Interviewer: The target is a DUF1090 domain-containing protein from Salinicola: MLADTHFFPRPTIFRCAVALILTLPMTSQAVASDIGCDAKRKHLEQQLAQANASGQSHHAAGLRRALSAVEEHCTTASLIDDSRQTLADLEDERKEQREALDEATQDDDREDIAKHQRKLKRLDAEIISEQHRLTALEALEE

The starting design is a 63-residue minibinder: DEEEEDEDLFYYFEYEAEQNPELRAEIEAFIAENDDDDPEEIRRRLFRLLNRFQDLEALAALA

Modelled complex:
């Protein structure tokens, strides 16, 4: 079962204990190069404290696993690579939905047309939000 | 295993959405748009959305 790895955070690939091989080019793992990861760690620690105070044991367990992954494998460079890959995936998904919309339009399938239009609107919003994430991460590399 | 994975996914997002109205709105919109998609694909996209949200919150705290 890959639930633990699959559930929470794939942004740093928490199985990256092994992926310390994949992060070997972390020539920038000096403290300054990890500013984005430090922000994530602090944010996760705050969420963990809230989850513990609220008795949310399942959420707290997921947050502890995410913290372990950040401490073992996260670099700002890896976050940037993940964001760029996510954008590429989103753009591919948008292309697929445009093609599906064209087909639904040729078939005059009103329900399918509406479905694909909604998915395209969501993908456009996700792409904008991911571009925002990438821009913020790239600003940390300066 | 599929049912267990869906339950864990909703549990995780429900807790986070309780804390953040913007995230709640995005999850509700995503679910409303989802009718024919593969459950595994739905799960992956929701985790992608959550991860982005958490990163943006963490990065905003750097100011």
């Amino acid at each position: 079962m890959l639930a633990d790895t699959h559930f929470f955070p794939r942004p740093t690939i928490f199985r990256c204990a092994v992926a310390l091989i994949l992060t070997l080019p972390m020539t920038s793992q000096a403290v300054a190069s990890d500013i984005g990861c430090d922000a994530k760690r602090k944010h996760l620690e705050q969420q963990l404290a809230q989850a513990n105070a609220s008795g949310q044991s399942h959420h707290a367990a997921g947050l502890r696993r995410a913290l372990s992954a950040v401490e073992e494998h996260c670099t700002t460079a890896s976050l940037i690579d993940d964001s760029r890959q996510t954008l590429a995936d989103l753009e591919d998904e948008r292309k697929e939905q445009r093609e599906a919309l064209d087909e639904a339009t040729q078939d005059d399938d009103r329900e399918d047309i509406a479905k694909h239009q909604r998915k395209l609107k969501r993908l456009d919003a996700e792409i904008i939000s991911e571009q925002h994430r990438l821009t913020a991460l790239e600003a940390l590399e300066e | 295993d599929e049912e267990e994975e869906d339950e864990d996914l909703f549990y995780y997002f429900e807790y986070e959405a309780e804390q953040n109205p913007e995230l709640r709105a995005e999850i509700e919109a995503f679910i409303a748009e989802n009718d024919d998609d593969d459950p595994e694909e739905i799960r992956r996209r929701l985790f992608r959305l959550l991860n982005r949200f958490q990163d943006l919150e963490a990065l905003a705290a750097l100011a």

What does the site look like?

Designer: It is mostly helical and highly charged. The binder's first helix lies against target Gln47, His58 and His59, while its second helix and the following loop meet target Lys115, Lys119 and Arg122. Its third helix runs from target Glu93, Glu126 and Glu130, past Lys40 and Arg133, to a nonpolar patch around Ala39 and Leu137. All structures and outcomes here come from computation, not experiment.

Interviewer: The start is our incumbent, the design to beat. What does D8E+Y15F do?

Designer: Predicted binding is unchanged. In helix 1, Glu8 gains a contact with target Ala61, while Phe15, lacking the hydroxyl, keeps target Gln56 and His59 but loses Ala51. The binder shifts, and its Glu57 loses a hydrogen bond to target His43.

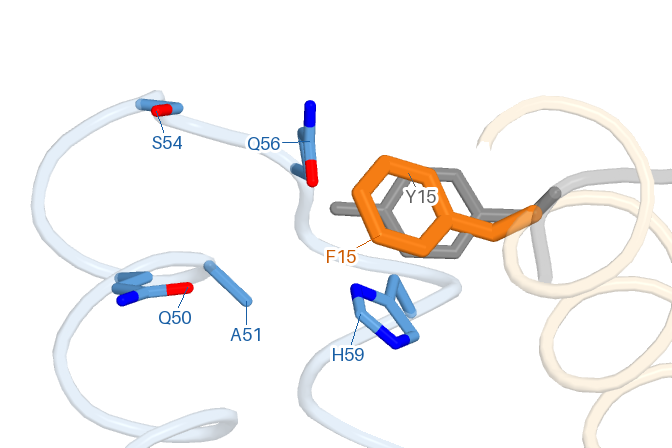
Y15F near target Ala51, Gln56 and His59, with the old side chain gray, the new one orange and target residues blue. Throughout, dashed lines are the polar contacts of just the one model drawn; the discussion ignores those that don't recur across predictions.

Interviewer: And D8E+F47A?

Designer: Predicted affinity holds level. The binder moves, and its Glu8 rests against target Arg65. Position 47 in helix 3 has no lasting target contact as either residue, which may be why the ring is dispensable.

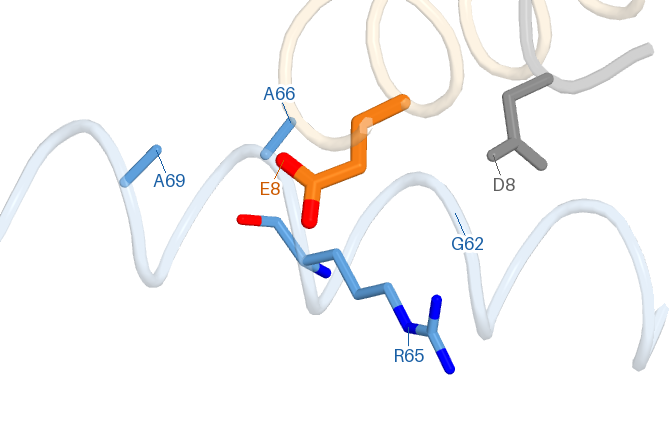
D8E near target Arg65, with the old binder overlaid on the new pose.

Interviewer: What about Y11G+R43I?

Designer: Predicted binding stays about the same. Binder Tyr11 lay against target His58, whereas glycine only grazes His59. In helix 3, Ile43 finds target Phe8, where arginine had no steady partner, so a gain may offset a loss.

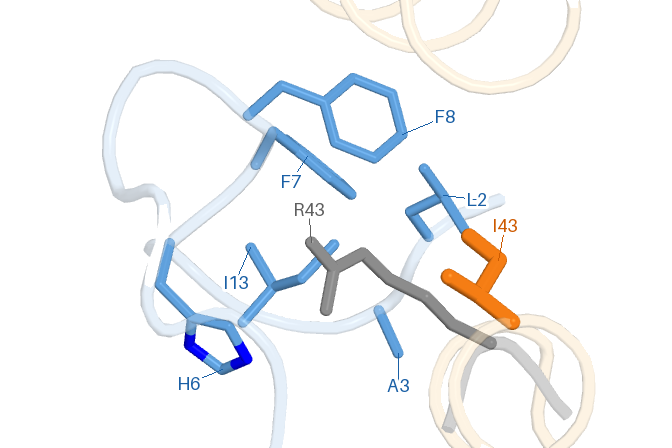
R43I near target Phe7, Phe8 and Ile13.

Interviewer: How does E5I+N51L fare?

Designer: Predicted affinity falls. Neither original residue has a steady target contact. Afterwards the binder shifts, its Ile5 brushes target Arg65, and its Leu51 still has no partner. These contacts don't explain the loss.

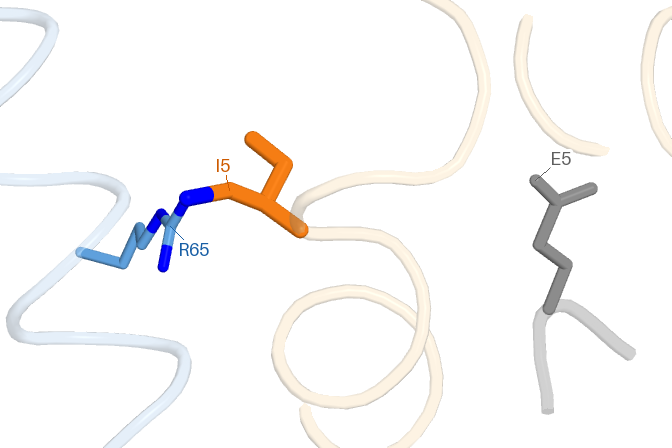
E5I beside target Arg65, with the old binder overlaid on the new pose.

Interviewer: What happens with E33Q+L56V?

Designer: Predicted binding is reduced. In helix 2, Gln33 still touches target Arg122 but cannot form glutamate's salt bridge. In helix 3, Leu56 covered target His132 and Arg133, and the shorter valine hardly reaches Arg133. The pose moves, and binder Arg44 loses its bridge to target Glu93. Either edit could be responsible.

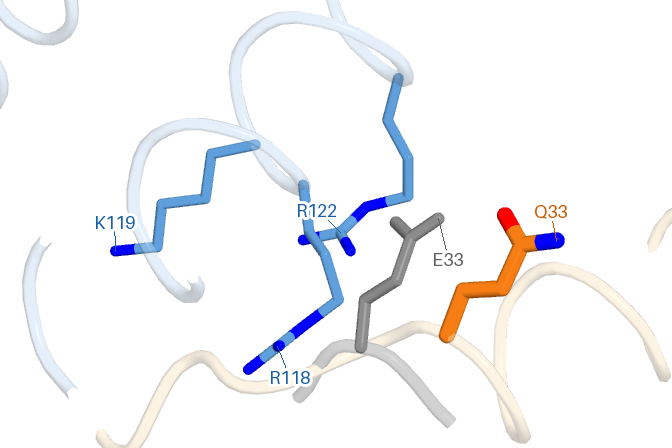
E33Q near target Arg118, Lys119 and Arg122.

Interviewer: And the mutant E5K+R45H?

Designer: It leaves predicted affinity unchanged. Binder Lys5 lies against target Arg65. In helix 3, replacing Arg45 removes a salt bridge to target Glu93, but also a positive charge close to target Lys119. Those effects may cancel as the binder resettles.

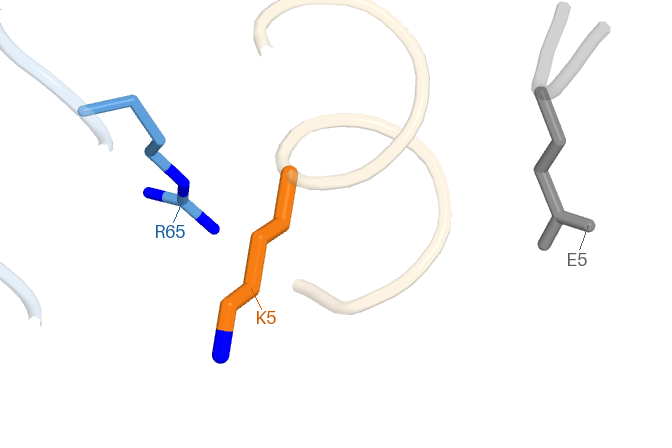
E5K beside target Arg65, with the old binder overlaid on the new pose.

Interviewer: What does E33R+R43T give?

Designer: A fall in predicted affinity. Binder residue 33 trades its bridge to target Arg122 for a like charge near target Arg118, while binder Thr43 picks up target Ile13. Both mutants lacking Glu33 lose ground, suggesting that this basic patch prefers an acid, though neither isolates the edit.

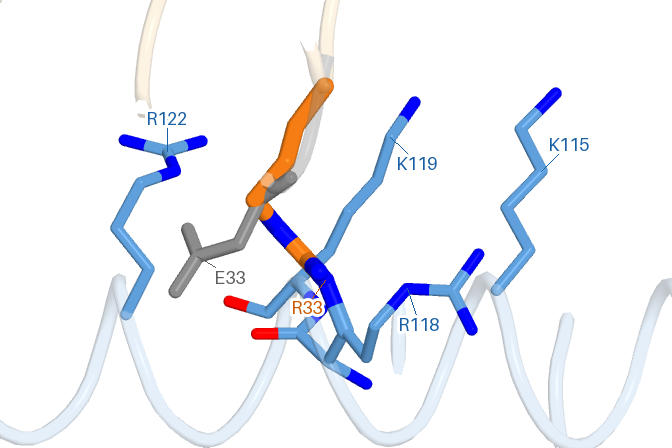
E33R near target Arg118 and Arg122.

Interviewer: How about D8E+E16Q?

Designer: Predicted binding is improved, and this mutant becomes the incumbent. Binder Glu8 reaches target Arg65, where the shorter aspartate had no steady contact, and binder Gln16 keeps the hydrogen bond to target Gln47. Nearby, binder Glu14 gains a hydrogen bond to target His59, and binder Tyr15 exchanges target Gln56 for Gln47 and Leu63. D8E brought no gain in its earlier pairings, so removing a charge from this acidic helix may help, but E16Q is not seen alone.

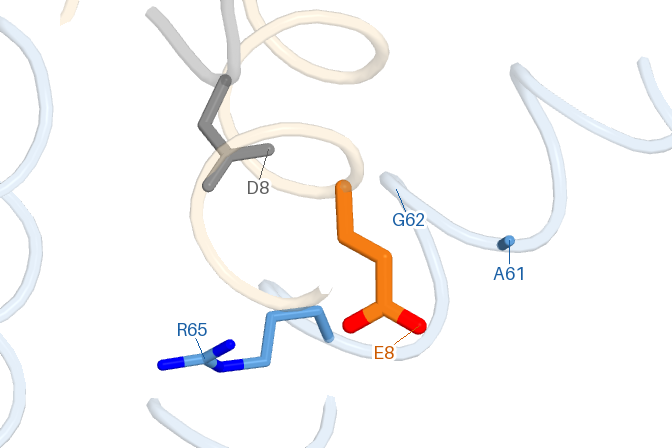
D8E near target Ala61 and Arg65, with the old binder overlaid on the new pose.

Interviewer: With those carried forward, what does E26F+Q54V do?

Designer: Predicted affinity rises, and both edits join the incumbent. In helix 2, Glu26 formed a salt bridge with target Arg122; phenylalanine instead spreads across Arg122, Ala125 and Glu126. The carbon stems of charged side chains can plausibly seat such a ring. In helix 3, Val54 only skims the target, as glutamine did. The pose shifts, and binder Asp35 bridges target Lys115 and Lys119 while binder Asp37 releases Lys119. The credit can't be assigned to one edit.

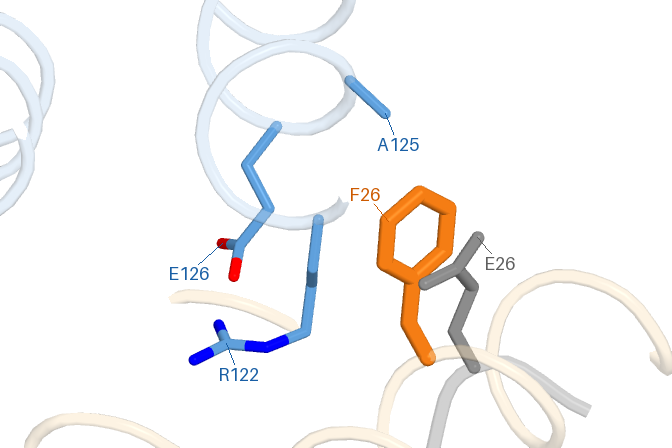
E26F beside target Arg122, Ala125 and Glu126.

Interviewer: What comes of Y15M+L59F on that incumbent?

Designer: Predicted binding is sharply reduced. Binder Tyr15 lay against target Gln47, His59 and Leu63, and binder Leu59 against target Leu137. The mutant has no reliable placement, so its new contacts are unknown. Losing one ring or adding the other could spoil the fit.

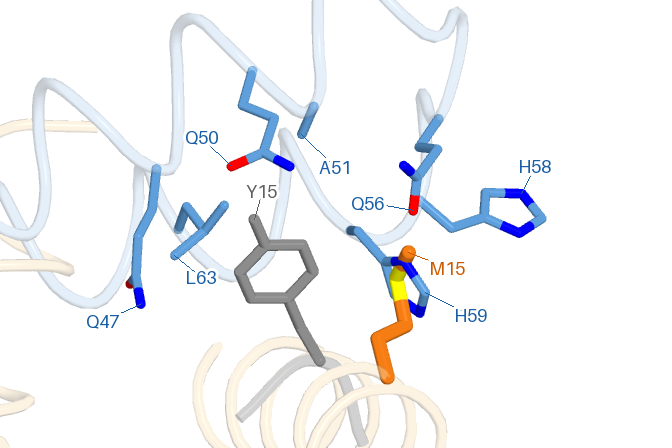
Y15M near target Gln47, His59 and Leu63, with the mutant overlaid on the incumbent's pose.

Interviewer: And L56H+E57S?

Designer: Predicted affinity falls steeply, and the pose is uncertain. Binder Leu56 covered target His132 and Arg133, while binder Glu57 hydrogen-bonded to target His43. Histidine is more polar than leucine, and serine may be too short. That hydrogen bond vanished without net cost in D8E+Y15F, which tentatively points to Leu56.

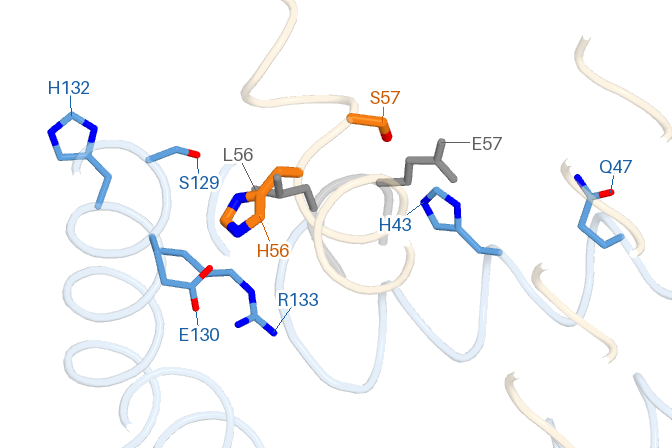
L56H+E57S near target His43, His132 and Arg133.

Interviewer: What about Y11S+R52Q?

Designer: Predicted binding is greatly reduced, with no dependable pose. Binder Tyr11 touched target His58 and His59, and Arg52 in helix 3 bridged target Glu126 and Glu130. Neutral glutamine cannot replace those salt bridges, a likely cost, though the lost ring may also matter.

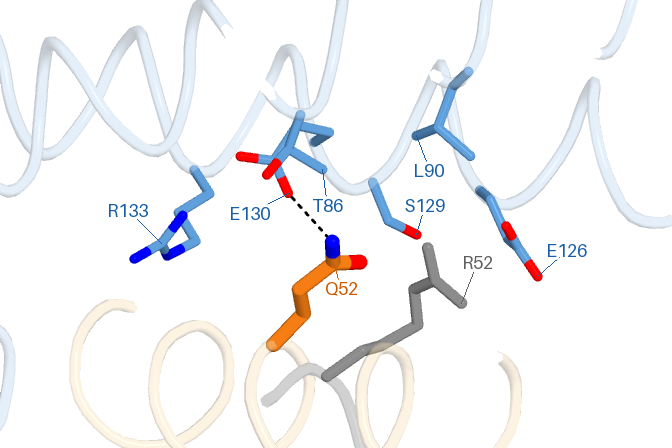
R52Q near target Glu126, Glu130 and Arg133.

Interviewer: How does Y15M+L59G do?

Designer: There is a large fall in predicted affinity, and the binder's position is unclear. Methionine again replaces binder Tyr15, while glycine removes the side chain that met target Leu137 and may loosen helix 3. Both edits at binder position 59 come with Y15M, so their own effects are unresolved.

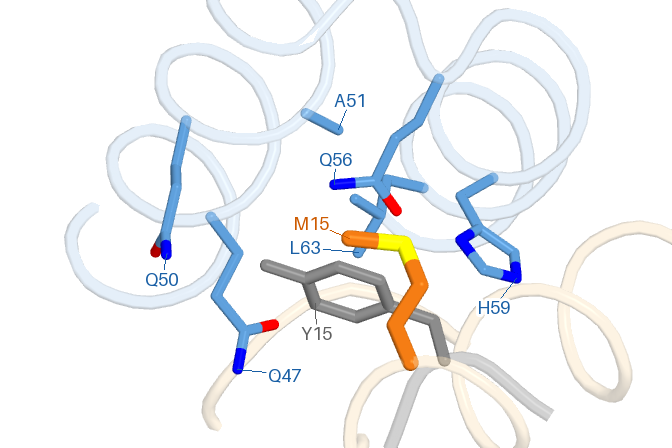
Y15M near target Gln47, His59 and Leu63, with the mutant superimposed on the incumbent's pose.

Interviewer: And R52Q+A58K?

Designer: Predicted binding is much reduced, and no new contacts can be trusted. Binder Arg52 loses its charge again. Binder Ala58 sat against target Lys40 and His43, where lysine could bring both crowding and repulsion.

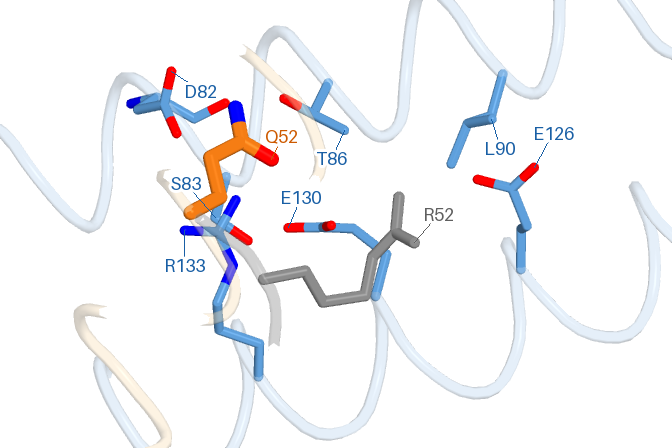
R52Q near target Glu126 and Glu130, with the mutant overlaid on the incumbent's pose.

Interviewer: What happens with R52Y+L59F?

Designer: Predicted affinity falls a long way, leaving no clear pose. Tyrosine offers bulk but no positive charge for target Glu126 and Glu130, and phenylalanine may fit target Leu137 less well than leucine. Every mutant replacing binder Arg52 fares badly, though each carries another edit.

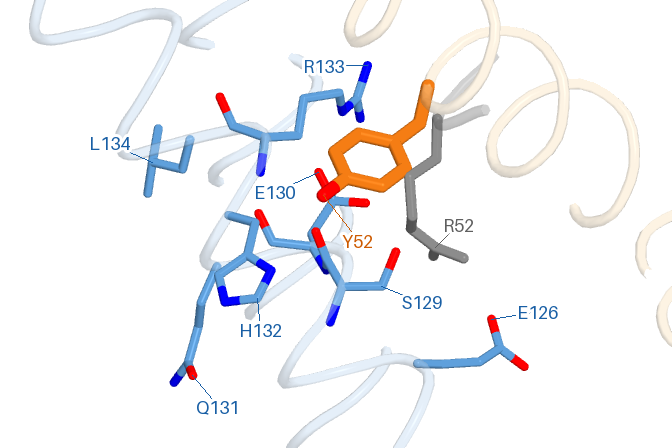
R52Y near target Glu126, Glu130 and Arg133, with the mutant overlaid on the incumbent's pose.

Interviewer: How about Y11D+E18D?

Designer: Predicted binding is strongly reduced, and the placement is doubtful. In helix 1, Tyr11 covered target His58 and His59, while Glu18 only brushed His59. Glycine at position 11 was tolerated in an earlier background, so ring loss alone is an incomplete explanation. Added negative charge might contribute.

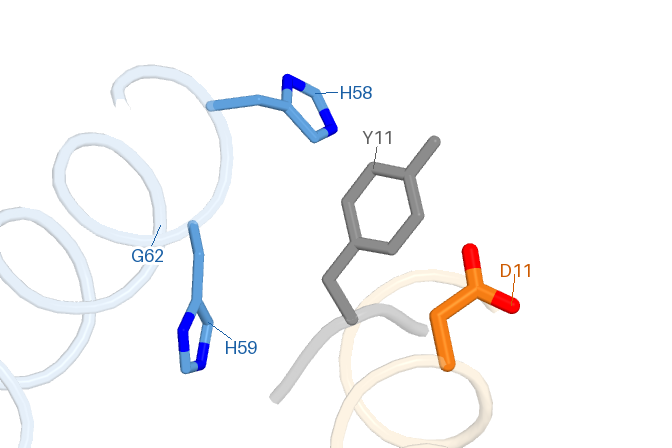
Y11D near target His58, His59 and Gly62.

Interviewer: What does F30Y+D55Q do?

Designer: Predicted affinity falls sharply, without a trustworthy pose. Binder Phe30 scarcely met target Arg122, but Asp55 in helix 3 bridged target Lys40 and Arg133. Neutralizing that acid seems the likelier cause, although the added hydroxyl can't be excluded.

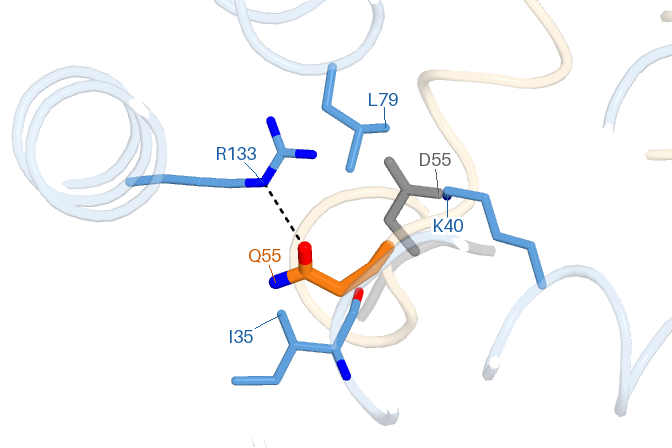
D55Q near target Lys40 and Arg133.

Interviewer: And L9I+Q16N?

Designer: Predicted binding is heavily reduced, and the mutant can't be placed reliably. Binder Leu9 rested on target Arg65, and binder Gln16 hydrogen-bonded to target Gln47. Isoleucine branches closer to the backbone and asparagine is shorter, so shape and reach may matter even when the chemistry is similar.

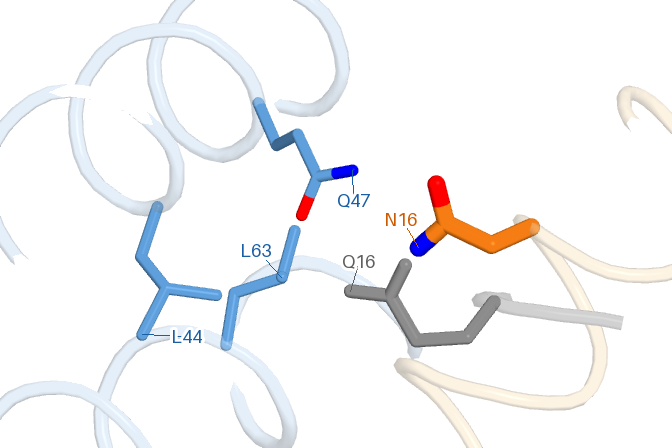
Q16N near target Leu44, Gln47 and Leu63, with the mutant overlaid on the incumbent's pose.

Interviewer: Which design is best overall?

Designer: The one carrying D8E+E16Q+E26F+Q54V, whose predicted binding is greatly improved over the start: DEEEEDEELFYYFEYQAEQNPELRAFIEAFIAENDDDDPEEIRRRLFRLLNRFVDLEALAALA

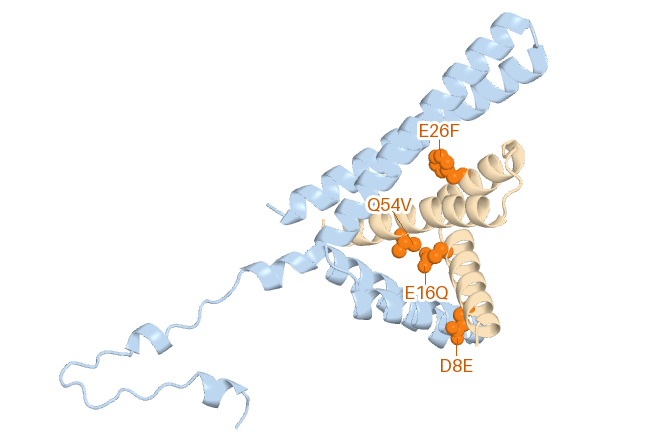
The whole final complex, with the target pale blue, the binder pale orange and side chains that differ from the start as orange spheres.

Interviewer: What does this target want from a binder?

Designer: The edits come in pairs, so single-position preferences are inferences. The predictions favor a third helix that matches the target's charges: Arg52 for target Glu126 and Glu130, Asp55 for target Lys40 and Arg133, and Arg48 for target Glu93. Alongside these, they favor binder leucines at 56 and 59 and a small residue at 58.

In helix 1, they favor Glu8 reaching target Arg65, Gln16 hydrogen-bonding to target Gln47, and aromatic rings at 11, 12 and 15 against the surface around target His59 and Leu63. In the binder's middle, they favor Phe26, introduced together with Val54, and acids at 33 and 35 facing the target's basic patch.

They disfavor neutralizing binder Arg52 or Asp55, placing positive charges at binder positions 33 or 58, and shortening the binder's side chains at 16 or 56.